# Shaping a nanobody against the N-terminal face of PerR

A lone tyrosine is the only aromatic residue in this site on PerR, the peroxide-responsive repressor of Bacillota. It sits on a helix among glutamates, close to the hydrophobic side chains at the start of the chain.

Target sequence: MLIIENIEQYLRDHNISPSYQRKRIFEYMYENQNHPTVNQIYETLVKEIPTLSKTTVYNTLNLFVDKKIAEAITIEGTEIRYDLFNPESHGHFKCEKCQEVYDIDLDIENMQIKYLEGFLIKEQHFHFKGICKKCILNDK

Starting nanobody: QVQLQESGGGLVQAGGSLRLSCAASGNTSYPYVMGWYRQAPGKEREFVAAINRNGRTKYADSVKGRFTISRDNAKNTVYLQMNSLKPEDTAVYYCASIPSKYWGQGTQVTVSS

Modelled complex:
Amino acid sequence: MLIIENIEQYLRDHNISPSYQRKRIFEYMYENQNHPTVNQIYETLVKEIPTLSKTTVYNTLNLFVDKKIAEAITIEGTEIRYDLFNPESHGHFKCEKCQEVYDIDLDIENMQIKYLEGFLIKEQHFHFKGICKKCILNDK
Amino acid sequence: QVQLQESGGGLVQAGGSLRLSCAASGNTSYPYVMGWYRQAPGKEREFVAAINRNGRTKYADSVKGRFTISRDNAKNTVYLQMNSLKPEDTAVYYCASIPSKYWGQGTQVTVSS
């Protein structure tokens, strides 16, 4: 779990000049942790920042991904979701019925990956799709 | 505006237990990340524990295994269960949002030998 006491300083520490819009976009991600899309962030923040554009949200999220304080989640389809950058390896589960995306904790250090002995692994991404527990219960 | 009120502090013998509570009131949502900090006399305020709305937690190394943070979203209350207390745990304990936008007034915990 990431603890951030000062969002402006966190942005500066990652070579991002803080602006009100950049601070609010990151703050939204930190406070909600709901794997948002650009549209979800825009629809919430435009109510308090009437001059905000979808383009500004998109460019800000790409900056955050480039500076490794956010990551893009592409499981399948045309819609990109965003998460806070987590240096501990983990996965995501997408429910095909309700479209919710869940964080999955994986013990990657104890995983045995055949045919990669002697390789330098820089990144690992695990994606799961199916029907979530809530949707299974609603069908029954 | 969120108002935070701590309770449950007091005097306890070493090895004993206390449970602190932090109740939130006001006309806004309870903050997503809540935490406990403490400040001993002559020392800087230090982080103790944090919990998010989904129940994920983080602890300072000095309290791991002895303290447990929990929350009851229906009551808008966060708890700190403190077990195996040591004299070094003596401090004023503060509840706060994270980032530190809202703070309680603090509750004194004194652990005697």

All structures here are computer models, and the effects on binding are predicted from them rather than measured. Numbering is sequential along each chain, with no antibody scheme. Each variant is compared with its parent, the best design up to that point.

## P99M

Replacing this CDR3 proline with methionine is expected to reduce affinity. In the parent, P99 rests against target E5, I7 and Y30, whereas the variant cannot be placed reliably. The proline ring may supply both a compact contact surface and a useful restraint on the loop.

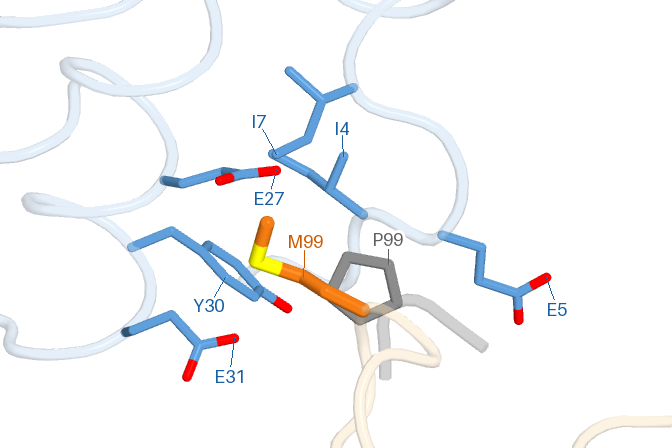
P99M beside target E5, I7 and Y30, with the old side chain gray, the new one orange and target residues blue. In every panel, a dashed line is a polar contact in that particular model; the description keeps to bonds found in a majority of the models.

## S100R

Predicted affinity is essentially unchanged by S100R in CDR3. Serine only grazes target E5, and arginine does the same, forming no salt bridge despite its complementary charge. The parent stays.

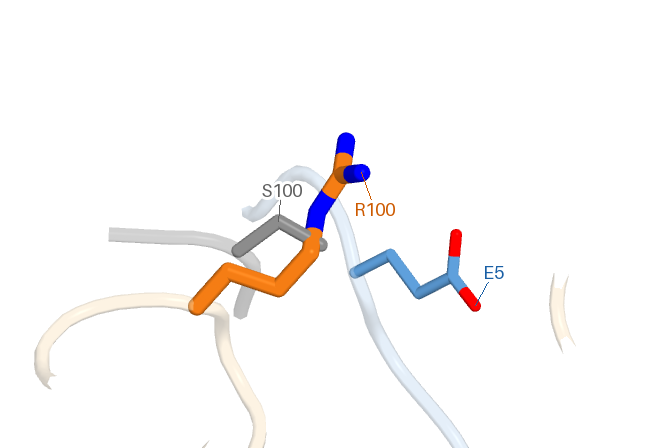
S100R near target E5.

## V33Y/I51Y/I98W

These three aromatic substitutions are expected to reduce affinity sharply. In the parent, V33 of CDR1 lies against target M1 and Y30, I51 of CDR2 brushes target M1, and I98 of CDR3 meets target I3. The variant has no dependable binding mode. Crowding is plausible, but cannot be pinned on one substitution.

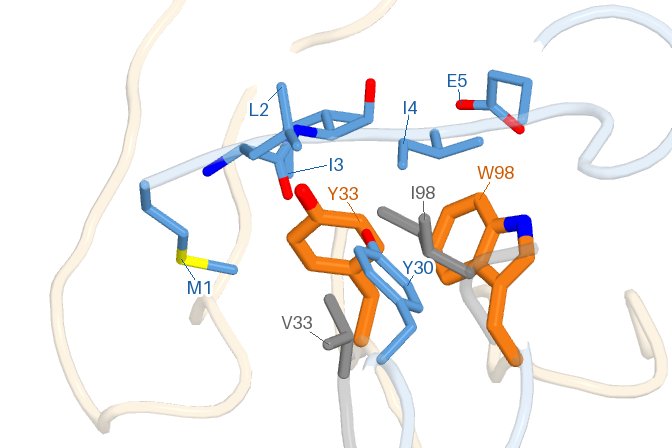
V33Y and I98W laid onto the parent's pose, near target M1, I3 and Y30.

## R56A

Trimming this CDR2 arginine to alanine is expected to leave affinity about the same. The salt bridge to target D105 disappears while contact with target M1 survives, suggesting that the charge pair contributes little. The substitution is not kept.

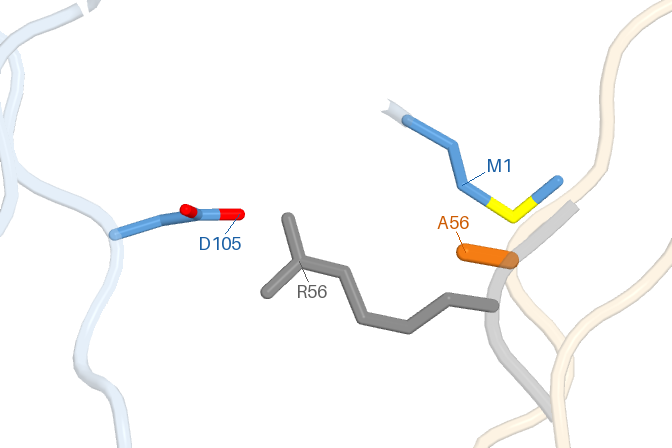
R56A with target M1 and D105.

## K58R

K58R, also in CDR2, makes no appreciable difference to predicted affinity. Both side chains lean on target I3, presumably through their aliphatic stems, and lysine is retained.

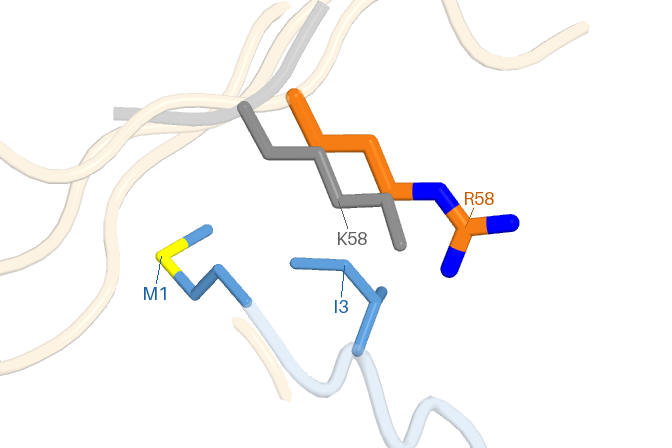
K58R beside target M1 and I3.

## N52Y/R56N/P99L

A large reduction in affinity is expected from this combination. It alters both N52 and R56, which touch target M1 from CDR2, and removes the proline facing target I7 and Y30. No trustworthy complex emerges. That agrees with P99M, although the CDR2 substitutions may share the blame.

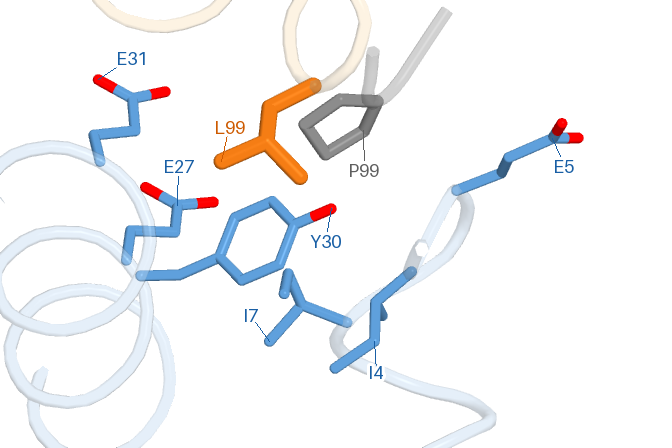
P99L among target E5, I7 and Y30.

## P99W

On its own, tryptophan at binder position 99 is expected to reduce affinity greatly. The proline's fit against target E5, I7 and Y30 gives way to an uncertain placement. As with methionine, extra hydrophobic surface seems a poor exchange for the small, rigid ring.

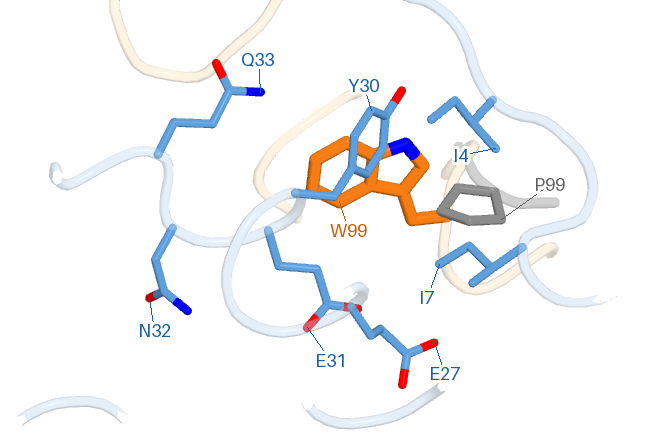
P99W laid onto the parent's pose, near target I7, Y30 and E31.

## R53S/I98L/S100I

Together, these substitutions are expected to enhance affinity substantially, and the variant becomes the parent. In CDR3, L98 keeps the contact with target I3 and also reaches target E5. Where serine hardly met that glutamate, I100 lies against it and forms a main-chain to main-chain hydrogen bond with it. The binder's unchanged K101 gains salt bridges to target E27 and E31.

Neither arginine nor serine at CDR2 position 53 holds a persistent contact, and binder Y32 loses touch with target N32. The pattern suggests a better-seated CDR3, though no single substitution can take the credit.

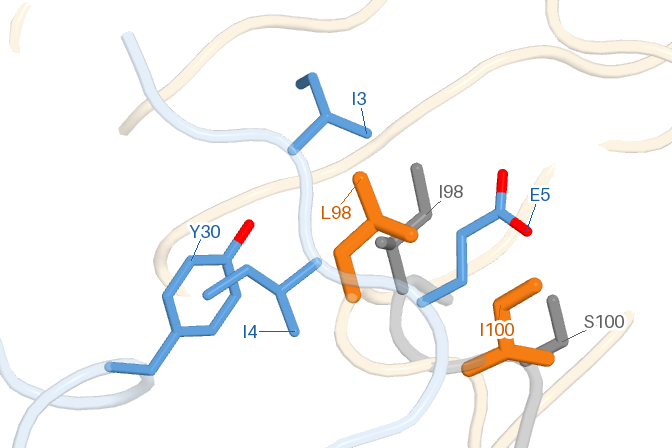
I98L and S100I with target I3, E5 and Y30.

## Y32L

Leucine at this CDR1 position is expected to enhance affinity, and it is carried forward. The tyrosine lies against target E31 and Q33, while leucine meets target E31 and N32. Elsewhere, binder V33 gains contact with target E31, binder A50 reaches target M1, and binder S53 hydrogen-bonds to the backbone of target E31. The smaller side chain may let CDR1 and CDR2 settle closer to the end of the helix.

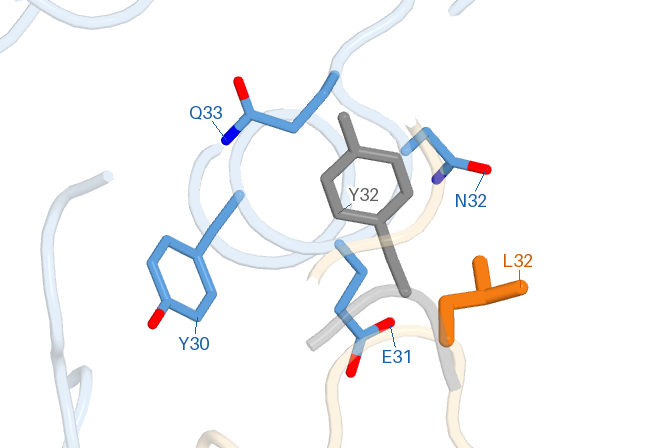
Y32L beside target E31, N32 and Q33.

## R56A in the new parent

Here R56A is again expected to have little effect on affinity. Arginine now makes a hydrogen bond to the backbone of target D103 as well as the salt bridge to target D105, while alanine merely skims target M1. These polar contacts may barely repay the cost of shedding water and ordering a long side chain. The parent keeps R56.

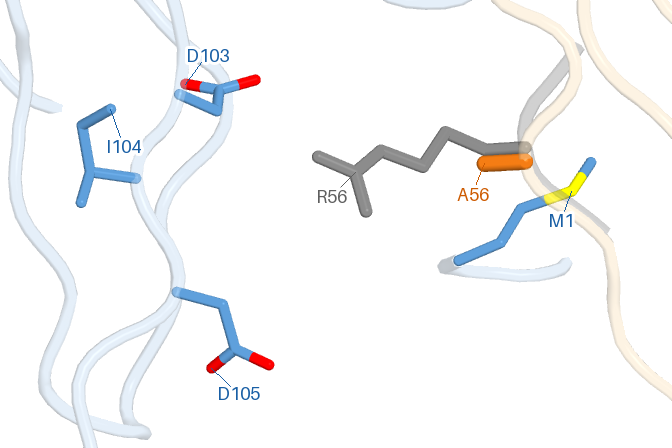
R56A with target M1, D103 and D105.

## L32D/R56V/I100A

Expected affinity falls steeply with this set, and the modelled placement becomes unreliable. L32D puts a negative charge where leucine touches target E31, and I100A removes most of the side chain lying on target E5. Either seems a likelier cause than R56V, since the arginine can be lost with little effect, but none is tested alone.

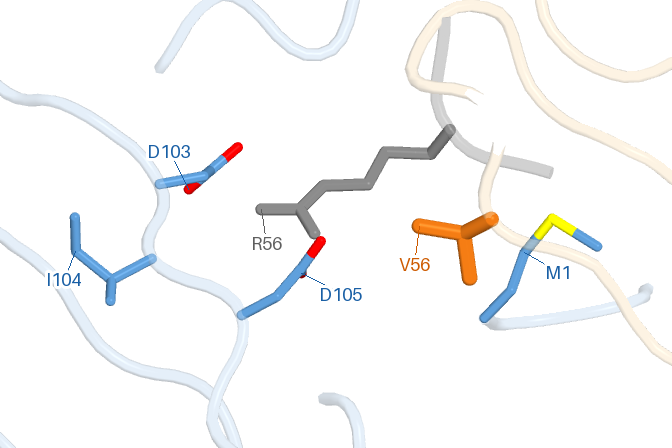
R56V near target M1, D103 and D105.

## V33L

Lengthening this CDR1 valine to leucine is expected to reduce affinity. Valine touches target Y30 and E31, whereas leucine touches target M1 and Y30. Binder A50 loses target M1, and binder S53 loses its hydrogen bonds to the backbone of target E31 and N32. The extra bulk probably holds neighbouring CDR2 away from the surface.

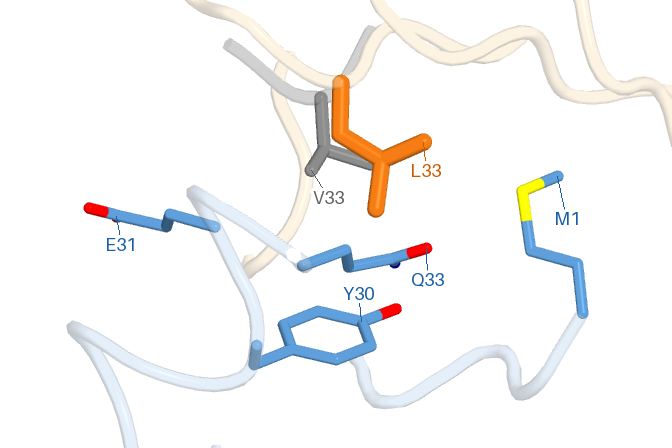
V33L among target M1, Y30 and E31.

## V33K/L98D/I100V

This variant is expected to reduce affinity severely. Charges replace V33, which faces target Y30 and E31, and L98, which faces target I3 and E5, while I100 is shortened. With no convincing model of the complex, the cause is uncertain, but buried charge and repulsion between the new aspartate and target E5 are reasonable suspects.

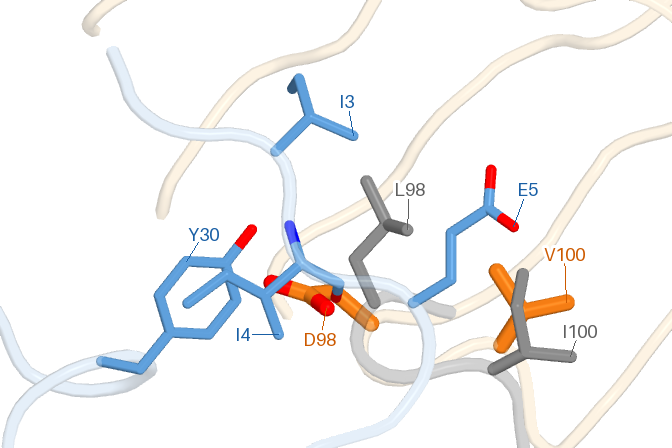
L98D and I100V laid onto the parent's pose, near target I3 and E5.

## S53R/R56N/L98I

Restoring the starting residues at 53 and 98, along with R56N, is expected to reduce affinity greatly. R53 touches and hydrogen-bonds to target N32, but serine's bonds to the target backbone are gone, as is the bond from binder N54 to the backbone of target Q33. N56 gives up target D103 and D105, and I98 trades target E5 for Y30. Binder V33 and A50 lose contacts too. I100 is still present, so it evidently cannot sustain the predicted gain in this setting.

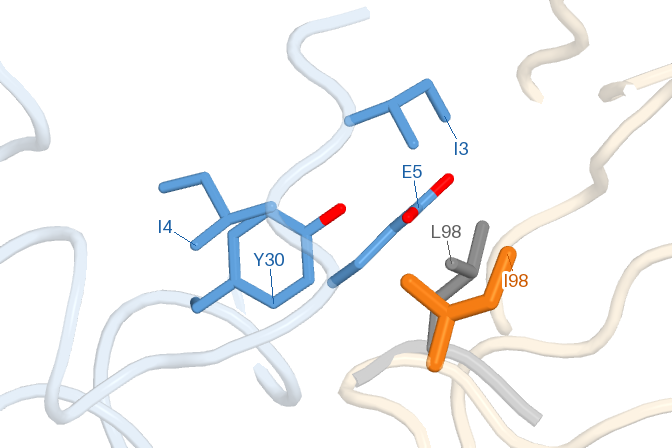
L98I with target I3, E5 and Y30.

## N52G/R56W/T57V

Reduced affinity is expected from this reworking of CDR2. W56 spreads over target M1, I3 and Q33, but G52 and V57 no longer keep contact with target M1. Binder V33 also loses target Y30, A50 loses target M1, and S53 loses its bond to the backbone of target N32. The tryptophan's new contacts apparently do not offset the disturbance nearby.

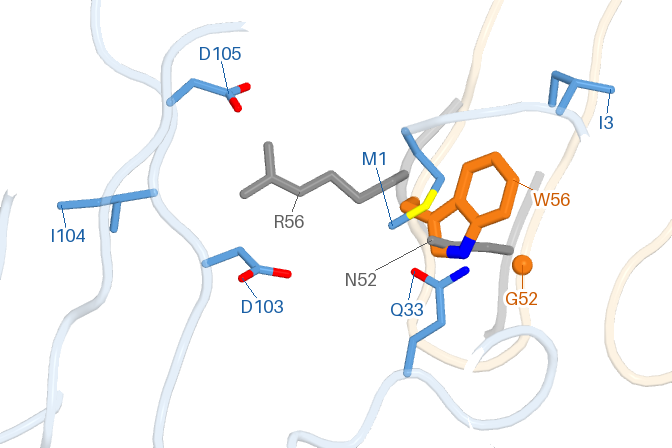
R56W and N52G near target M1, I3 and Q33.

## L98I/P99S/I100S

These CDR3 substitutions are expected to reduce affinity drastically. The parent's L98, P99 and I100 together cover target I3, E5, I7, Y30 and E31, while the variant finds no well-defined position. The serines remove nonpolar surface and the proline's restraint, which may leave the loop unseated.

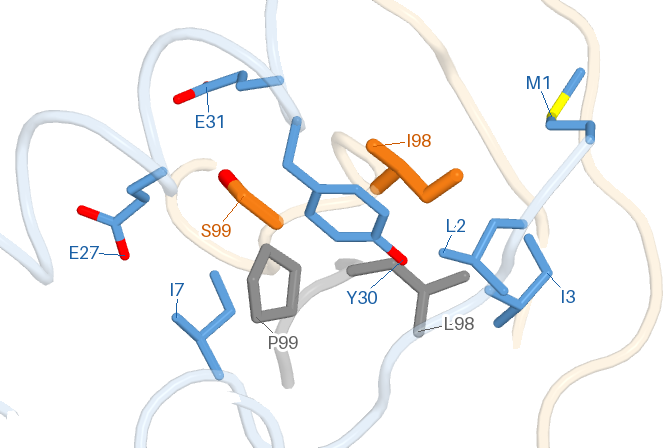
P99S and L98I beside target I3, I7 and Y30.

## S53I/L98A/I100T

A major loss of affinity is predicted for this variant, whose contacts cannot be assigned with confidence. S53I removes the hydroxyl from a residue that bonds to the backbone of target E31 and N32. L98A and I100T shrink the hydrophobic surface offered to target I3 and E5. Any of these could contribute.

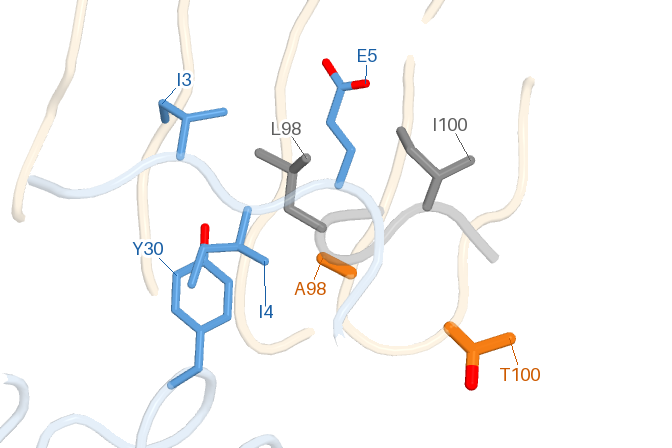
L98A and I100T laid onto the parent's pose, near target I3 and E5.

## S53N/P99L/I100F

Enlarging these three side chains is expected to reduce affinity strongly. In the parent, S53 bonds to the end of the target helix, P99 nestles against target I7, Y30 and E31, and I100 pairs with target E5. The variant yields no reliable arrangement to compare. Its outcome matches the direction of every other P99 replacement, without isolating that cause.

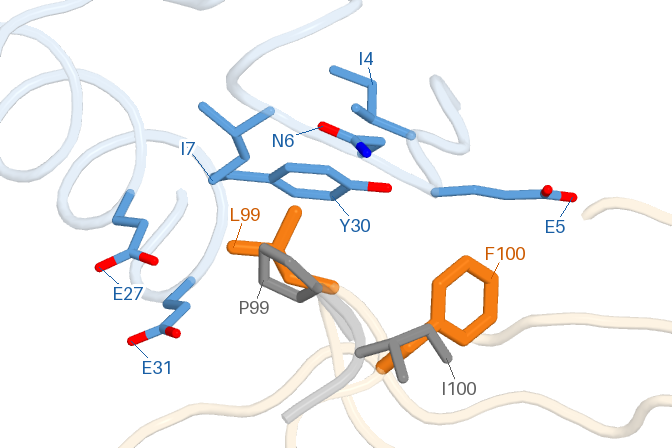
P99L and I100F among target E5, I7 and Y30.

## The resulting nanobody

The best design is Y32L/R53S/I98L/S100I. It is expected to have much higher affinity than the starting nanobody, although its modelled interface is only moderately confident.

Final sequence: QVQLQESGGGLVQAGGSLRLSCAASGNTSYPLVMGWYRQAPGKEREFVAAINSNGRTKYADSVKGRFTISRDNAKNTVYLQMNSLKPEDTAVYYCASLPIKYWGQGTQVTVSS

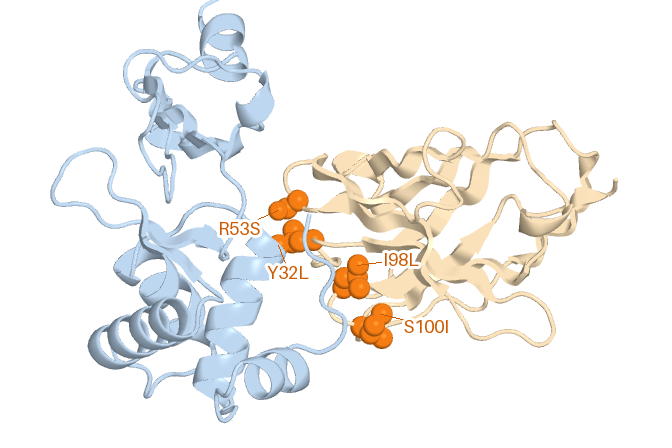
The whole final complex, with the target pale blue, the binder pale orange and side chains that differ from the start as orange spheres.

## What this target wants from a binder

The predictions favor a CDR3 with leucine at 98 against target I3 and E5, proline at 99 against target I7 and Y30, and isoleucine at 100, its backbone paired with that of target E5. Binder K101 complements target E27 and E31. From the framework, Y37 hydrogen-bonds to target E5 and F47 rests on target I3.

Around the end of the target helix, the models prefer modest side chains: leucine at 32, valine at 33, and serine at 53 to reach the target backbone. The preferences at 32, 33 and 99 have support from single substitutions, while those at 53, 98 and 100 rest on combinations. Binder position 56 tolerates alanine despite losing a salt bridge, and 58 accepts arginine in the starting design.

The predictions argue against replacing P99 or enlarging V33 and, less directly, against putting charges at 32, 33 or 98 or stripping hydrophobic surface from CDR3.